Tuning a minibinder against an actinomycete sigma factor

The target is a sigma factor from Actinomycetes, or possibly one domain of it. Sigma factors direct bacterial RNA polymerase to promoters.

Target sequence: MTGSTVAQAITRAHHEQRARVVAGLARRFDDLDVAEEATAEAFVAAAERWPREGVPSNAGGWFVTTATRKGIDRLRRESQREARHQAAHIICRVRWR

The binder is a helical miniprotein of 86 residues.

Starting design: SSEEEKLEKIVEKLYEKLAKLAKENPKEAAKEVKKIYRSLAKEIKKEPKNYLAQSMIFHLALIVNVLSKENPEFKEALREEYKKNQ

In silico complex, binder last:
């Protein structure tokens, strides 16, 4: 297999894996922005962990698991922010009365 | 076909360089892989939405997987390099 043919195969695999991960997360979280950010954070995690731990044999599965965890963490942070905004709104309303 | 063509050529050059190095000196190839990951990690930490750097992380992972299946000495050198934790 020539070097060009191998590179083409790798490029196609990357495109398919990224698309699969983003689509799965978008369905799970019903939010494309969360899916995109979670996927980006999974790449950051890969860059931090793979040099020390080695490349996982199932990189696609690893990305799905990691991005899902990042998406859950992001939604939890957004929920906590929403609760604080609601509390502030209630306090503000009482002050005006 | 412009941005994909540029990326494909970068990936092809990286594969050929690492494949040749892995055959000639598996330990040096393992060190080079580790260095490239560290450099990409730096770029992604600076700019998490650097899609080129993200793509290169994924491509390097696939290259390493292919070379490890083809070259047991390289696979062992990788394992030893990451044991050094440096």
């Amino acid at each position: 297999m020539t070097g060009s043919t191998v590179a083409q195969a790798i490029t196609r695999a990357h495109h398919e894996q990224r698309a699969r991960v983003v689509a799965g997360l978008a369905r799970r979280f019903d939010d494309l922005d969360v899916a995109e950010e979670a996927t980006a954070e999974a790449f950051v995690a890969a860059a931090e962990r793979w040099p020390r731990e080695g490349v996982p044999s199932n990189a696609g599965g690893w990305f799905v698991t990691t991005a899902t965890r990042k998406g859950i963490d992001r939604l939890r942070r957004e929920s906590q922010r929403e609760a604080r905004h609601q509390a502030a709104h209630i306090i503000c309303r009482v002050r005006w009365r | 076909s412009s941005e994909e063509e540029k990326l494909e050529k970068i990936v092809e050059k990286l594969y050929e360089k690492l494949a040749k190095l892995a055959k000639e000196n598996p330990k040096e190839a393992a060190k080079e892989v580790k260095k490239i990951y560290r450099s990409l990690a730096k770029e992604i930490k600076k700019e998490p939405k650097n899609y080129l750097a993200q793509s290169m992380i994924f491509h390097l992972a696939l290259i390493v997987n292919v070379l490890s299946k083809e070259n047991p000495e390289f696979k062992e050198a990788l394992r030893e390099e990451y044991k050094k934790n440096q």

The site on the target is mostly helical. It includes an N-terminal stretch from Gly3 to Arg18, a second stretch bearing Phe43, Val44, Ala47 and Trp50, and the loop around Val55. Every structure here, and every gain, loss or tie, is computed rather than measured.

Trial 1. With Q54E, I57A and F58L, predicted binding weakens. In the starting design, all three residues sit on binder helix 3 and touch the target's Phe43. The binder's Ile57 also reaches the target's Ala47 and Trp50, while its Phe58 meets His14, Gln17 and Phe63. The variant cannot be placed reliably, so its contacts are unknown. Shrinking two hydrophobic side chains and adding a charge nearby is a plausible cause, but the effects cannot be separated.

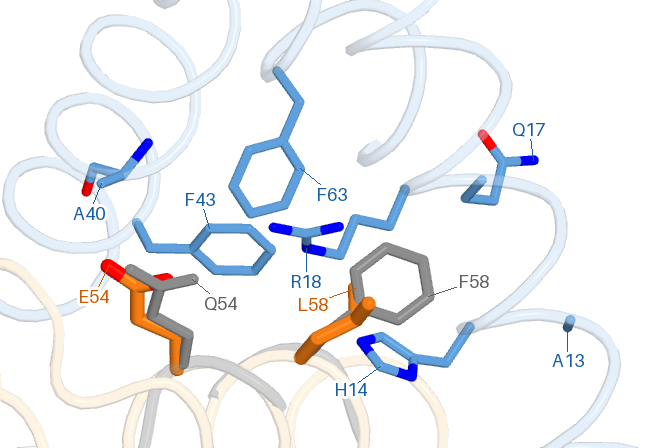
F58L and Q54E, laid onto the earlier design's pose near target His14, Arg18 and Phe43, with old side chains gray, new ones orange and target residues blue. Throughout, dashed lines are the polar contacts of just the one model drawn; the description keeps to bonds found in a majority of the models.

Trial 2. When it comes to E8T, Y15M and A41M, modelled binding gets worse. On binder helix 1, Glu8 originally grazes the target's Ala7, Gln8 and Thr11, and Tyr15 covers the target's Gly3 and Val6. On helix 2, Ala41 faces the target's Ala47, where methionine might be crowded. No trustworthy pose emerges to check that idea.

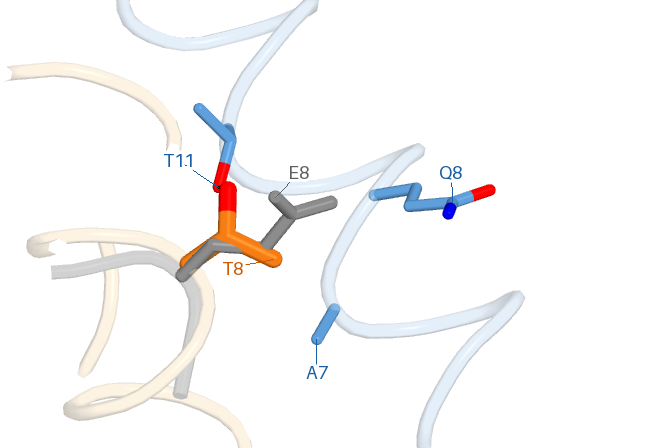
E8T beside target Ala7, Gln8 and Thr11.

Trial 3. If the binder is given Y15W, I44L and Q54L, it will likely bind the target worse. These substitutions enlarge the ring beside the target's Gly3 and Val6, move a branch point beside its Val44, and remove an amide beside its Phe43. The placement is again uncertain, so none can be singled out. The starting design remains the best design so far.

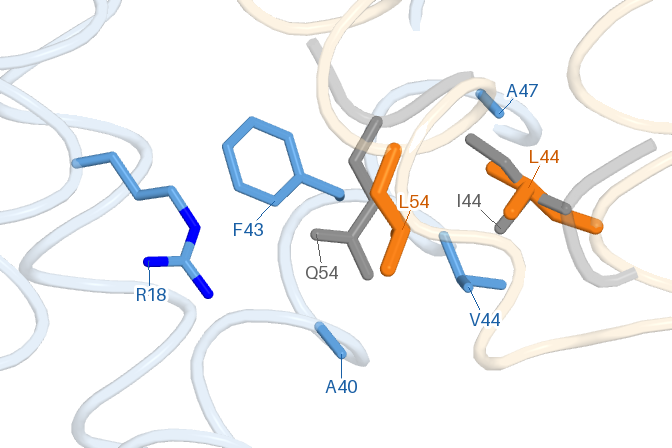
Q54L and I44L near target Arg18, Phe43, Val44 and Ala47.

Trial 4. For I57F, the predicted call is better binding. On binder helix 3, the new phenylalanine keeps isoleucine's contacts with the target's Phe43, Ala47 and Trp50 and adds Ala46. The binder's Ile44, Lys45 and Pro48 also gain contacts along that target helix. A broad ring probably fills the space over the small alanines more fully. I57F is carried forward.

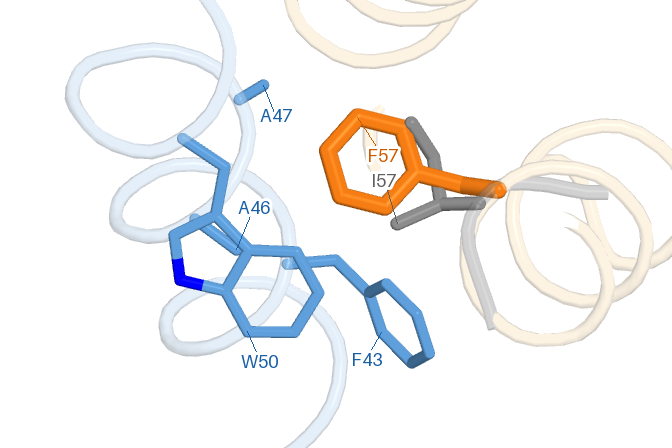
I57F among target Phe43, Ala46, Ala47 and Trp50.

Trial 5. If E8V, Y15M and E16A are applied to binder helix 1, binding is expected to go down. Valine preserves the contact with the target's Thr11, and alanine gives up only a faint touch on its Gly3 and Ser4. Methionine, however, loses the target's Gly3 and only skims Val6. Removing the tyrosine ring is the likeliest cost, though this trial does not isolate it.

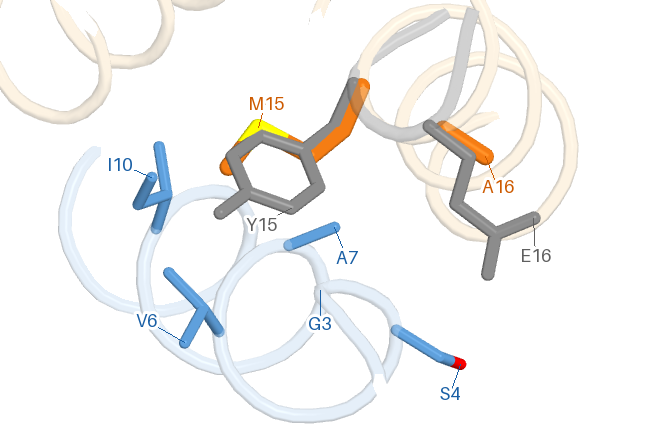
Y15M and E16A near target Gly3, Ser4 and Val6.

Trial 6. The short version for Y82F: likely better binding. This residue on binder helix 4 lies against the target's Pro51 to Gly54. Phenylalanine keeps all of that stretch except Arg52. Dropping the hydroxyl may spare the cost of shielding a polar group from water, but the contacts themselves show no gain. Y82F joins the best design so far.

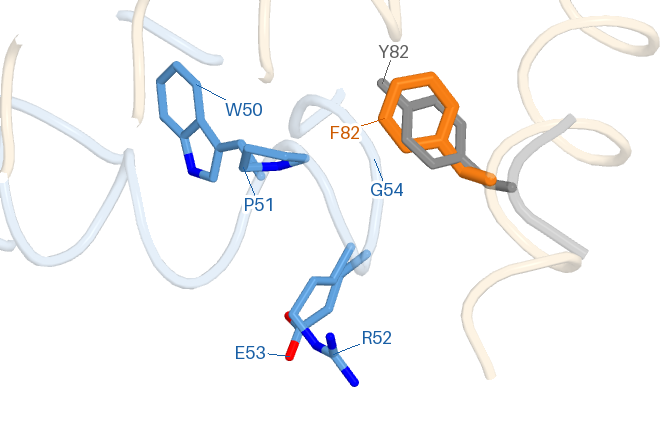
Y82F beside target Pro51, Arg52, Glu53 and Gly54.

Trial 7. With H59S, predicted binding holds about steady. Histidine on binder helix 3 rests against the target's Ile10 and His14, which the smaller serine only brushes. Meanwhile the binder's Glu8 gains a hydrogen bond to the target's Gln8, and its Asn65 loses one to the backbone of target Ala59. The histidine ring appears dispensable, but the substitution is not kept.

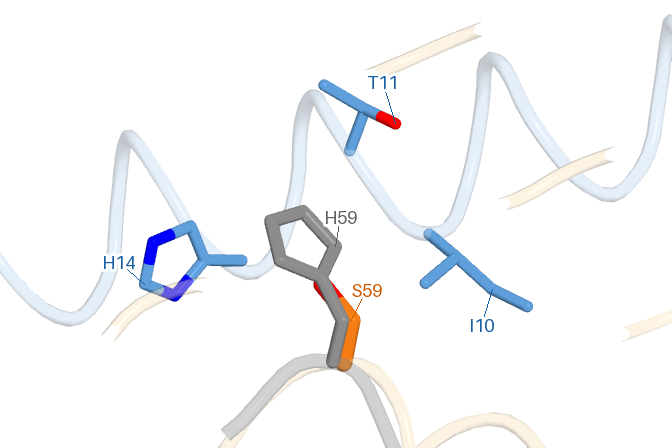
H59S near target Ile10, Thr11 and His14.

Trial 8. As for L62F, modelled binding gets much worse. Leucine on binder helix 3 fits against the target's Ile10, Ala13 and His14, and phenylalanine loses Ala13. The binder's Phe57, Phe58 and Val64 also lose touch with the target's Phe43, Gly60 and Val55, respectively. This spread of losses suggests that the rigid ring fits poorly and unsettles the helix around it.

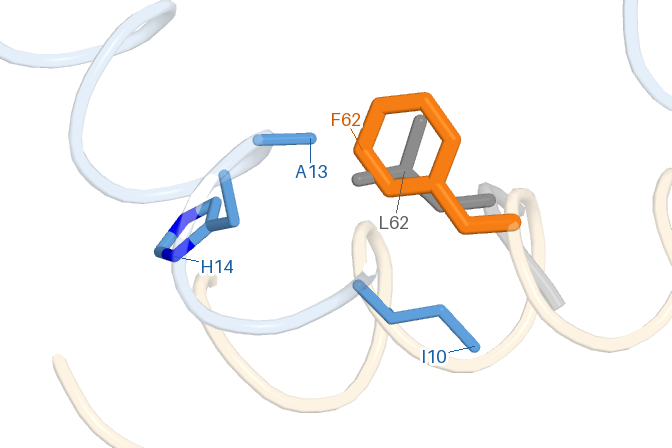
L62F against target Ile10, Ala13 and His14.

Trial 9. Given F58R, the binder will likely bind the target worse. Phenylalanine on helix 3 sits among the target's His14, Gln17, Phe43, Gly60 and Phe63. Arginine keeps His14 and Phe43, leaves the others and approaches the target's Arg18. Trading an aromatic fit for a positive charge beside another positive charge probably accounts for the decline.

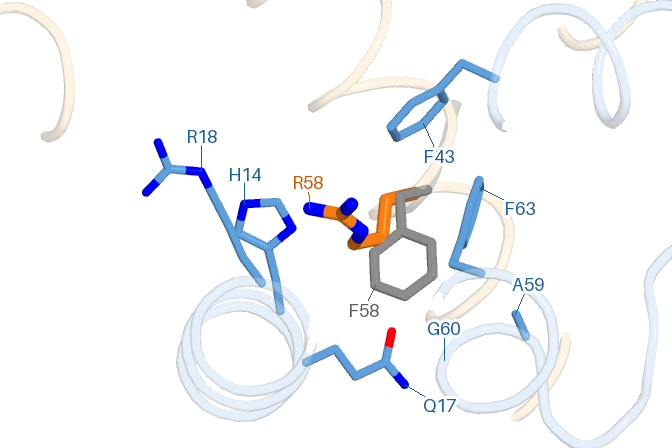
F58R among target His14, Arg18, Phe43 and Phe63.

Trial 10. For Y15I, the computed call is worse binding. On binder helix 1, isoleucine keeps the target's Val6 and picks up Ala7 and Ile10, but leaves Gly3. Glycine has no side chain, so it exposes backbone that a flat ring can lie against. Methionine also loses this contact in trial 5, which suggests that hydrophobicity alone does not replace tyrosine's shape.

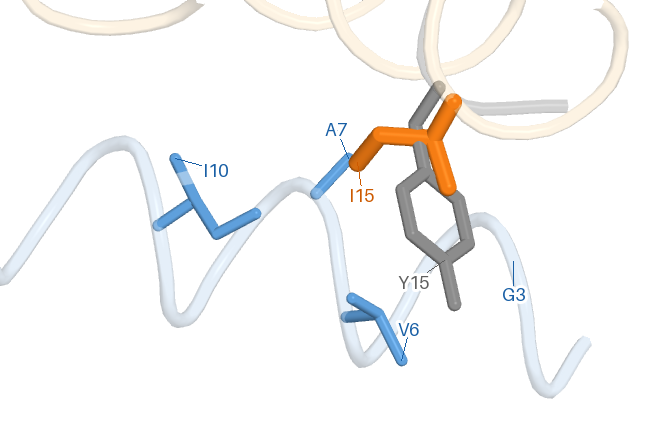
Y15I near target Gly3, Val6, Ala7 and Ile10.

Trial 11. If Q54W is applied, predicted binding drops sharply. In the best design so far, this glutamine on binder helix 3 hydrogen-bonds to the target's Arg18 and touches its Phe43. Tryptophan is much bulkier and lacks the amide oxygen that can accept such a bond. The variant has no dependable pose, so both crowding and a lost bond remain inferences.

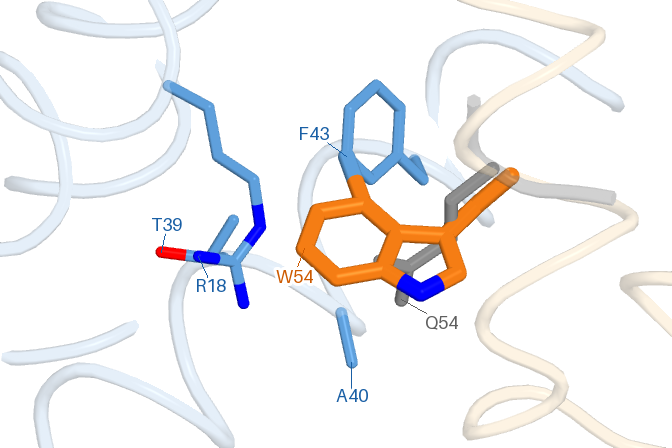
Q54W near target Arg18, Ala40 and Phe43.

Trial 12. The short version for Y37F: likely better binding. Tyrosine on binder helix 2 contacts the target's Trp50 and Val55, while phenylalanine keeps only Val55. The contacts therefore do not explain the gain, although a ring without a hydroxyl may suit these hydrophobic surroundings. Y37F is carried forward.

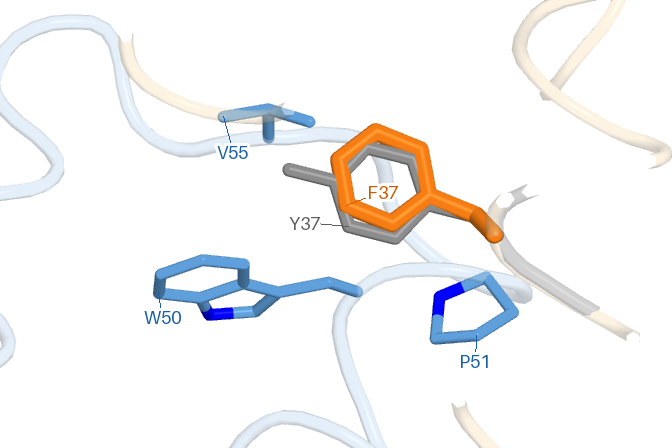
Y37F beside target Trp50, Pro51 and Val55.

Trial 13. With E12Y, L62F and F82S, modelled binding weakens. The binder's new Tyr12 adds the target's Gly3 to its contacts with Ser4 and Ala7. Its Phe62 loses the target's His14, and its Ser82 leaves Pro51 and only skims the residues that follow. L62F is unfavorable by itself in trial 8 and probably contributes here, leaving the other substitutions hard to judge.

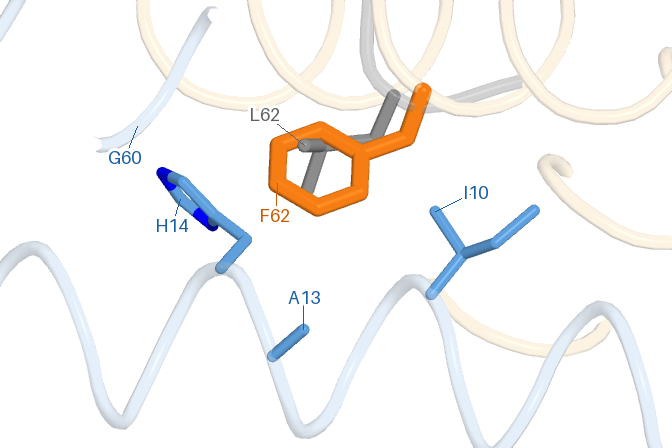
L62F near target Ile10, Ala13, His14 and Gly60.

Trial 14. When it comes to E12D, E16D and I44V, predicted binding gets worse. All three shorten a side chain. The binder's Asp12 gains a hydrogen bond to the backbone of target Ser4, but its Asp16 scarcely reaches the target's Gly3. Its Val44 keeps the target's Phe43 and Ala47 and loses target Val44. Aspartate also favors helices less than glutamate does, so the pair may destabilize binder helix 1.

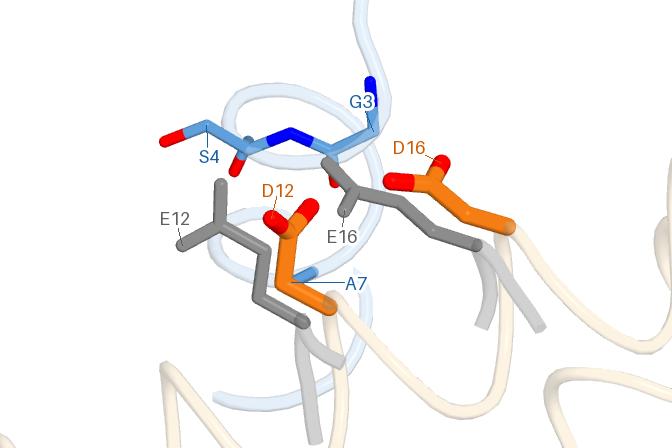
E12D and E16D near target Gly3, Ser4 and Ala7.

Trial 15. If the binder is given P48D, it will likely bind the target worse. Proline in the loop between binder helices 2 and 3 rests on the target's Val44, whereas aspartate only grazes Ala40 and Val44. The binder's Tyr51 and Gln54 also lose their hold on the target's Arg18. Proline may both supply a nonpolar contact and shape the loop that positions those residues.

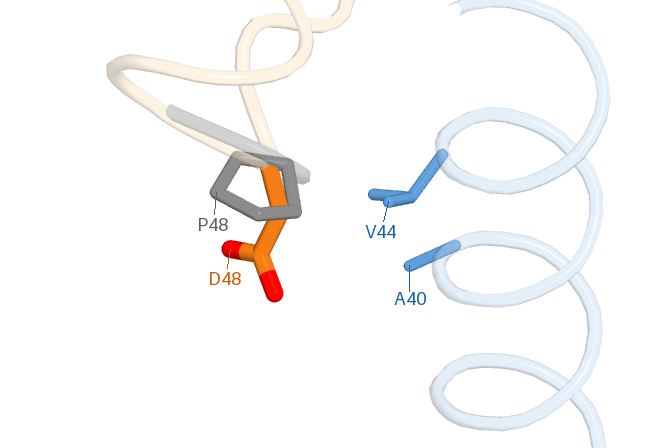
P48D beside target Ala40 and Val44.

Trial 16. For L7I, V11A and K34L, the predicted call is better binding. On binder helix 1, position 7 has no lasting target contact before or after, and Ala11 gives up valine's contact with the target's Ala7, which the binder's Tyr15 now reaches. On helix 2, Leu34 settles against the target's Pro51, which lysine only brushes. That nonpolar pairing is plausible as a benefit, but the credit belongs to the group, and all three are kept.

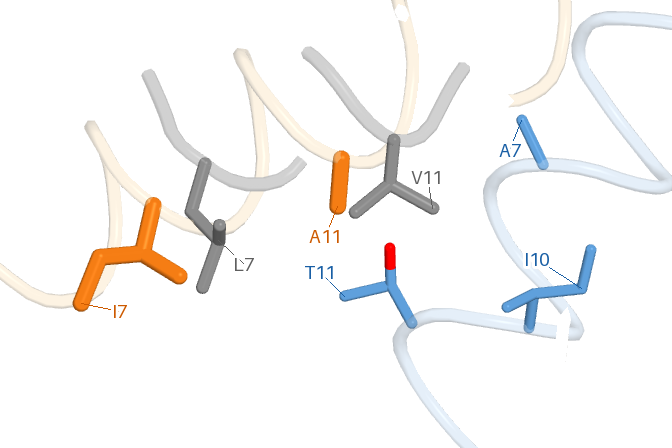
V11A and L7I near target Ala7, Ile10 and Thr11.

Trial 17. If I44V, H59I and V66E are applied, binding is expected to go up. The binder's Val44 keeps the target's Phe43, Val44 and Ala47. On binder helix 3, Ile59 stays against the target's Thr11 and His14 without histidine's hydrogen bond, and the longer Glu66 reaches the target's Val6 as well as Ile10. The binder's Glu8 also gains a hydrogen bond to the target's Gln8. All three are carried forward, though none is isolated, and I44V also appears in the unfavorable group of trial 14.

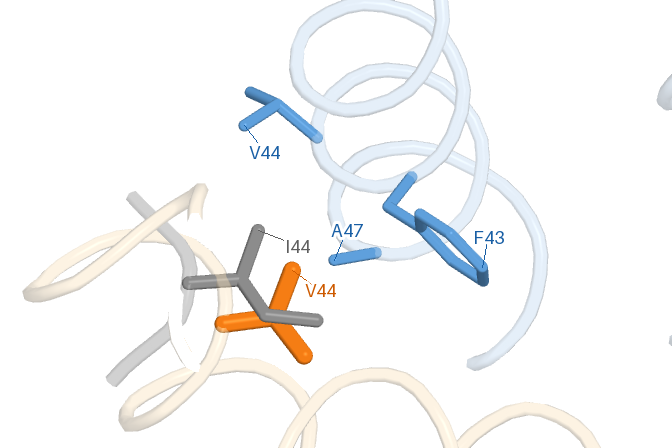
I44V against target Phe43, Val44 and Ala47.

Trial 18. The short version for K45R: likely little change in binding. Lysine on binder helix 2 by now only skirts the target's Val44, Ala47 and Glu48. Arginine makes firmer contact with Glu48, but no salt bridge appears. Swapping one long, positive side chain for another seems to matter little here, and lysine stays.

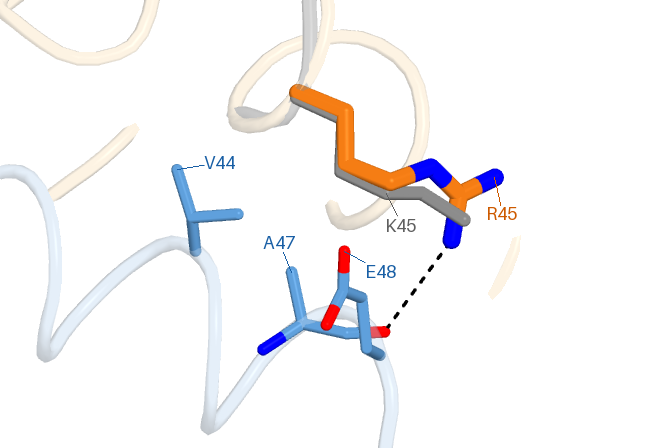
K45R near target Val44, Ala47 and Glu48.

The best design overall comes from trial 17 and carries L7I, V11A, K34L, Y37F, I44V, I57F, H59I, V66E and Y82F. It is predicted to bind far better than the starting design, and its interface is modelled with confidence.

Final design: SSEEEKIEKIAEKLYEKLAKLAKENPKEAAKEVLKIFRSLAKEVKKEPKNYLAQSMFFILALIVNELSKENPEFKEALREEFKKNQ

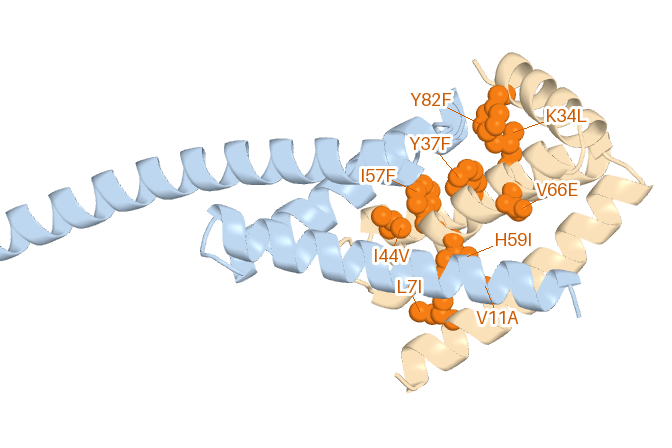
The whole final complex, with the target pale blue, the binder pale orange and side chains that differ from the start as orange spheres.

For this target, the predictions favor an interface centered on binder helix 3, with each side chain matched to its space. Position 57 does better with phenylalanine over the target's Ala46, Ala47 and Trp50. Position 58 favors an aromatic ring among the target's His14, Phe43 and Phe63, and position 62 favors leucine against its Ile10. Glutamine at 54 offers a hydrogen bond to the target's Arg18, while position 59 appears more tolerant.

Around that center, the predictions favor tyrosine at binder position 15 over the target's Gly3 and Val6, and proline at 48 against the target's Val44. Near the target's Pro51 and the loop beyond it, phenylalanine is preferred to tyrosine at binder positions 37 and 82. The substitutions at 7, 11, 34, 44, 59 and 66 are supported only in groups.

The predictions argue most strongly against large rings at binder positions 54 and 62. They also disfavor arginine at 58, aspartate at 48 and giving up the flat ring at 15.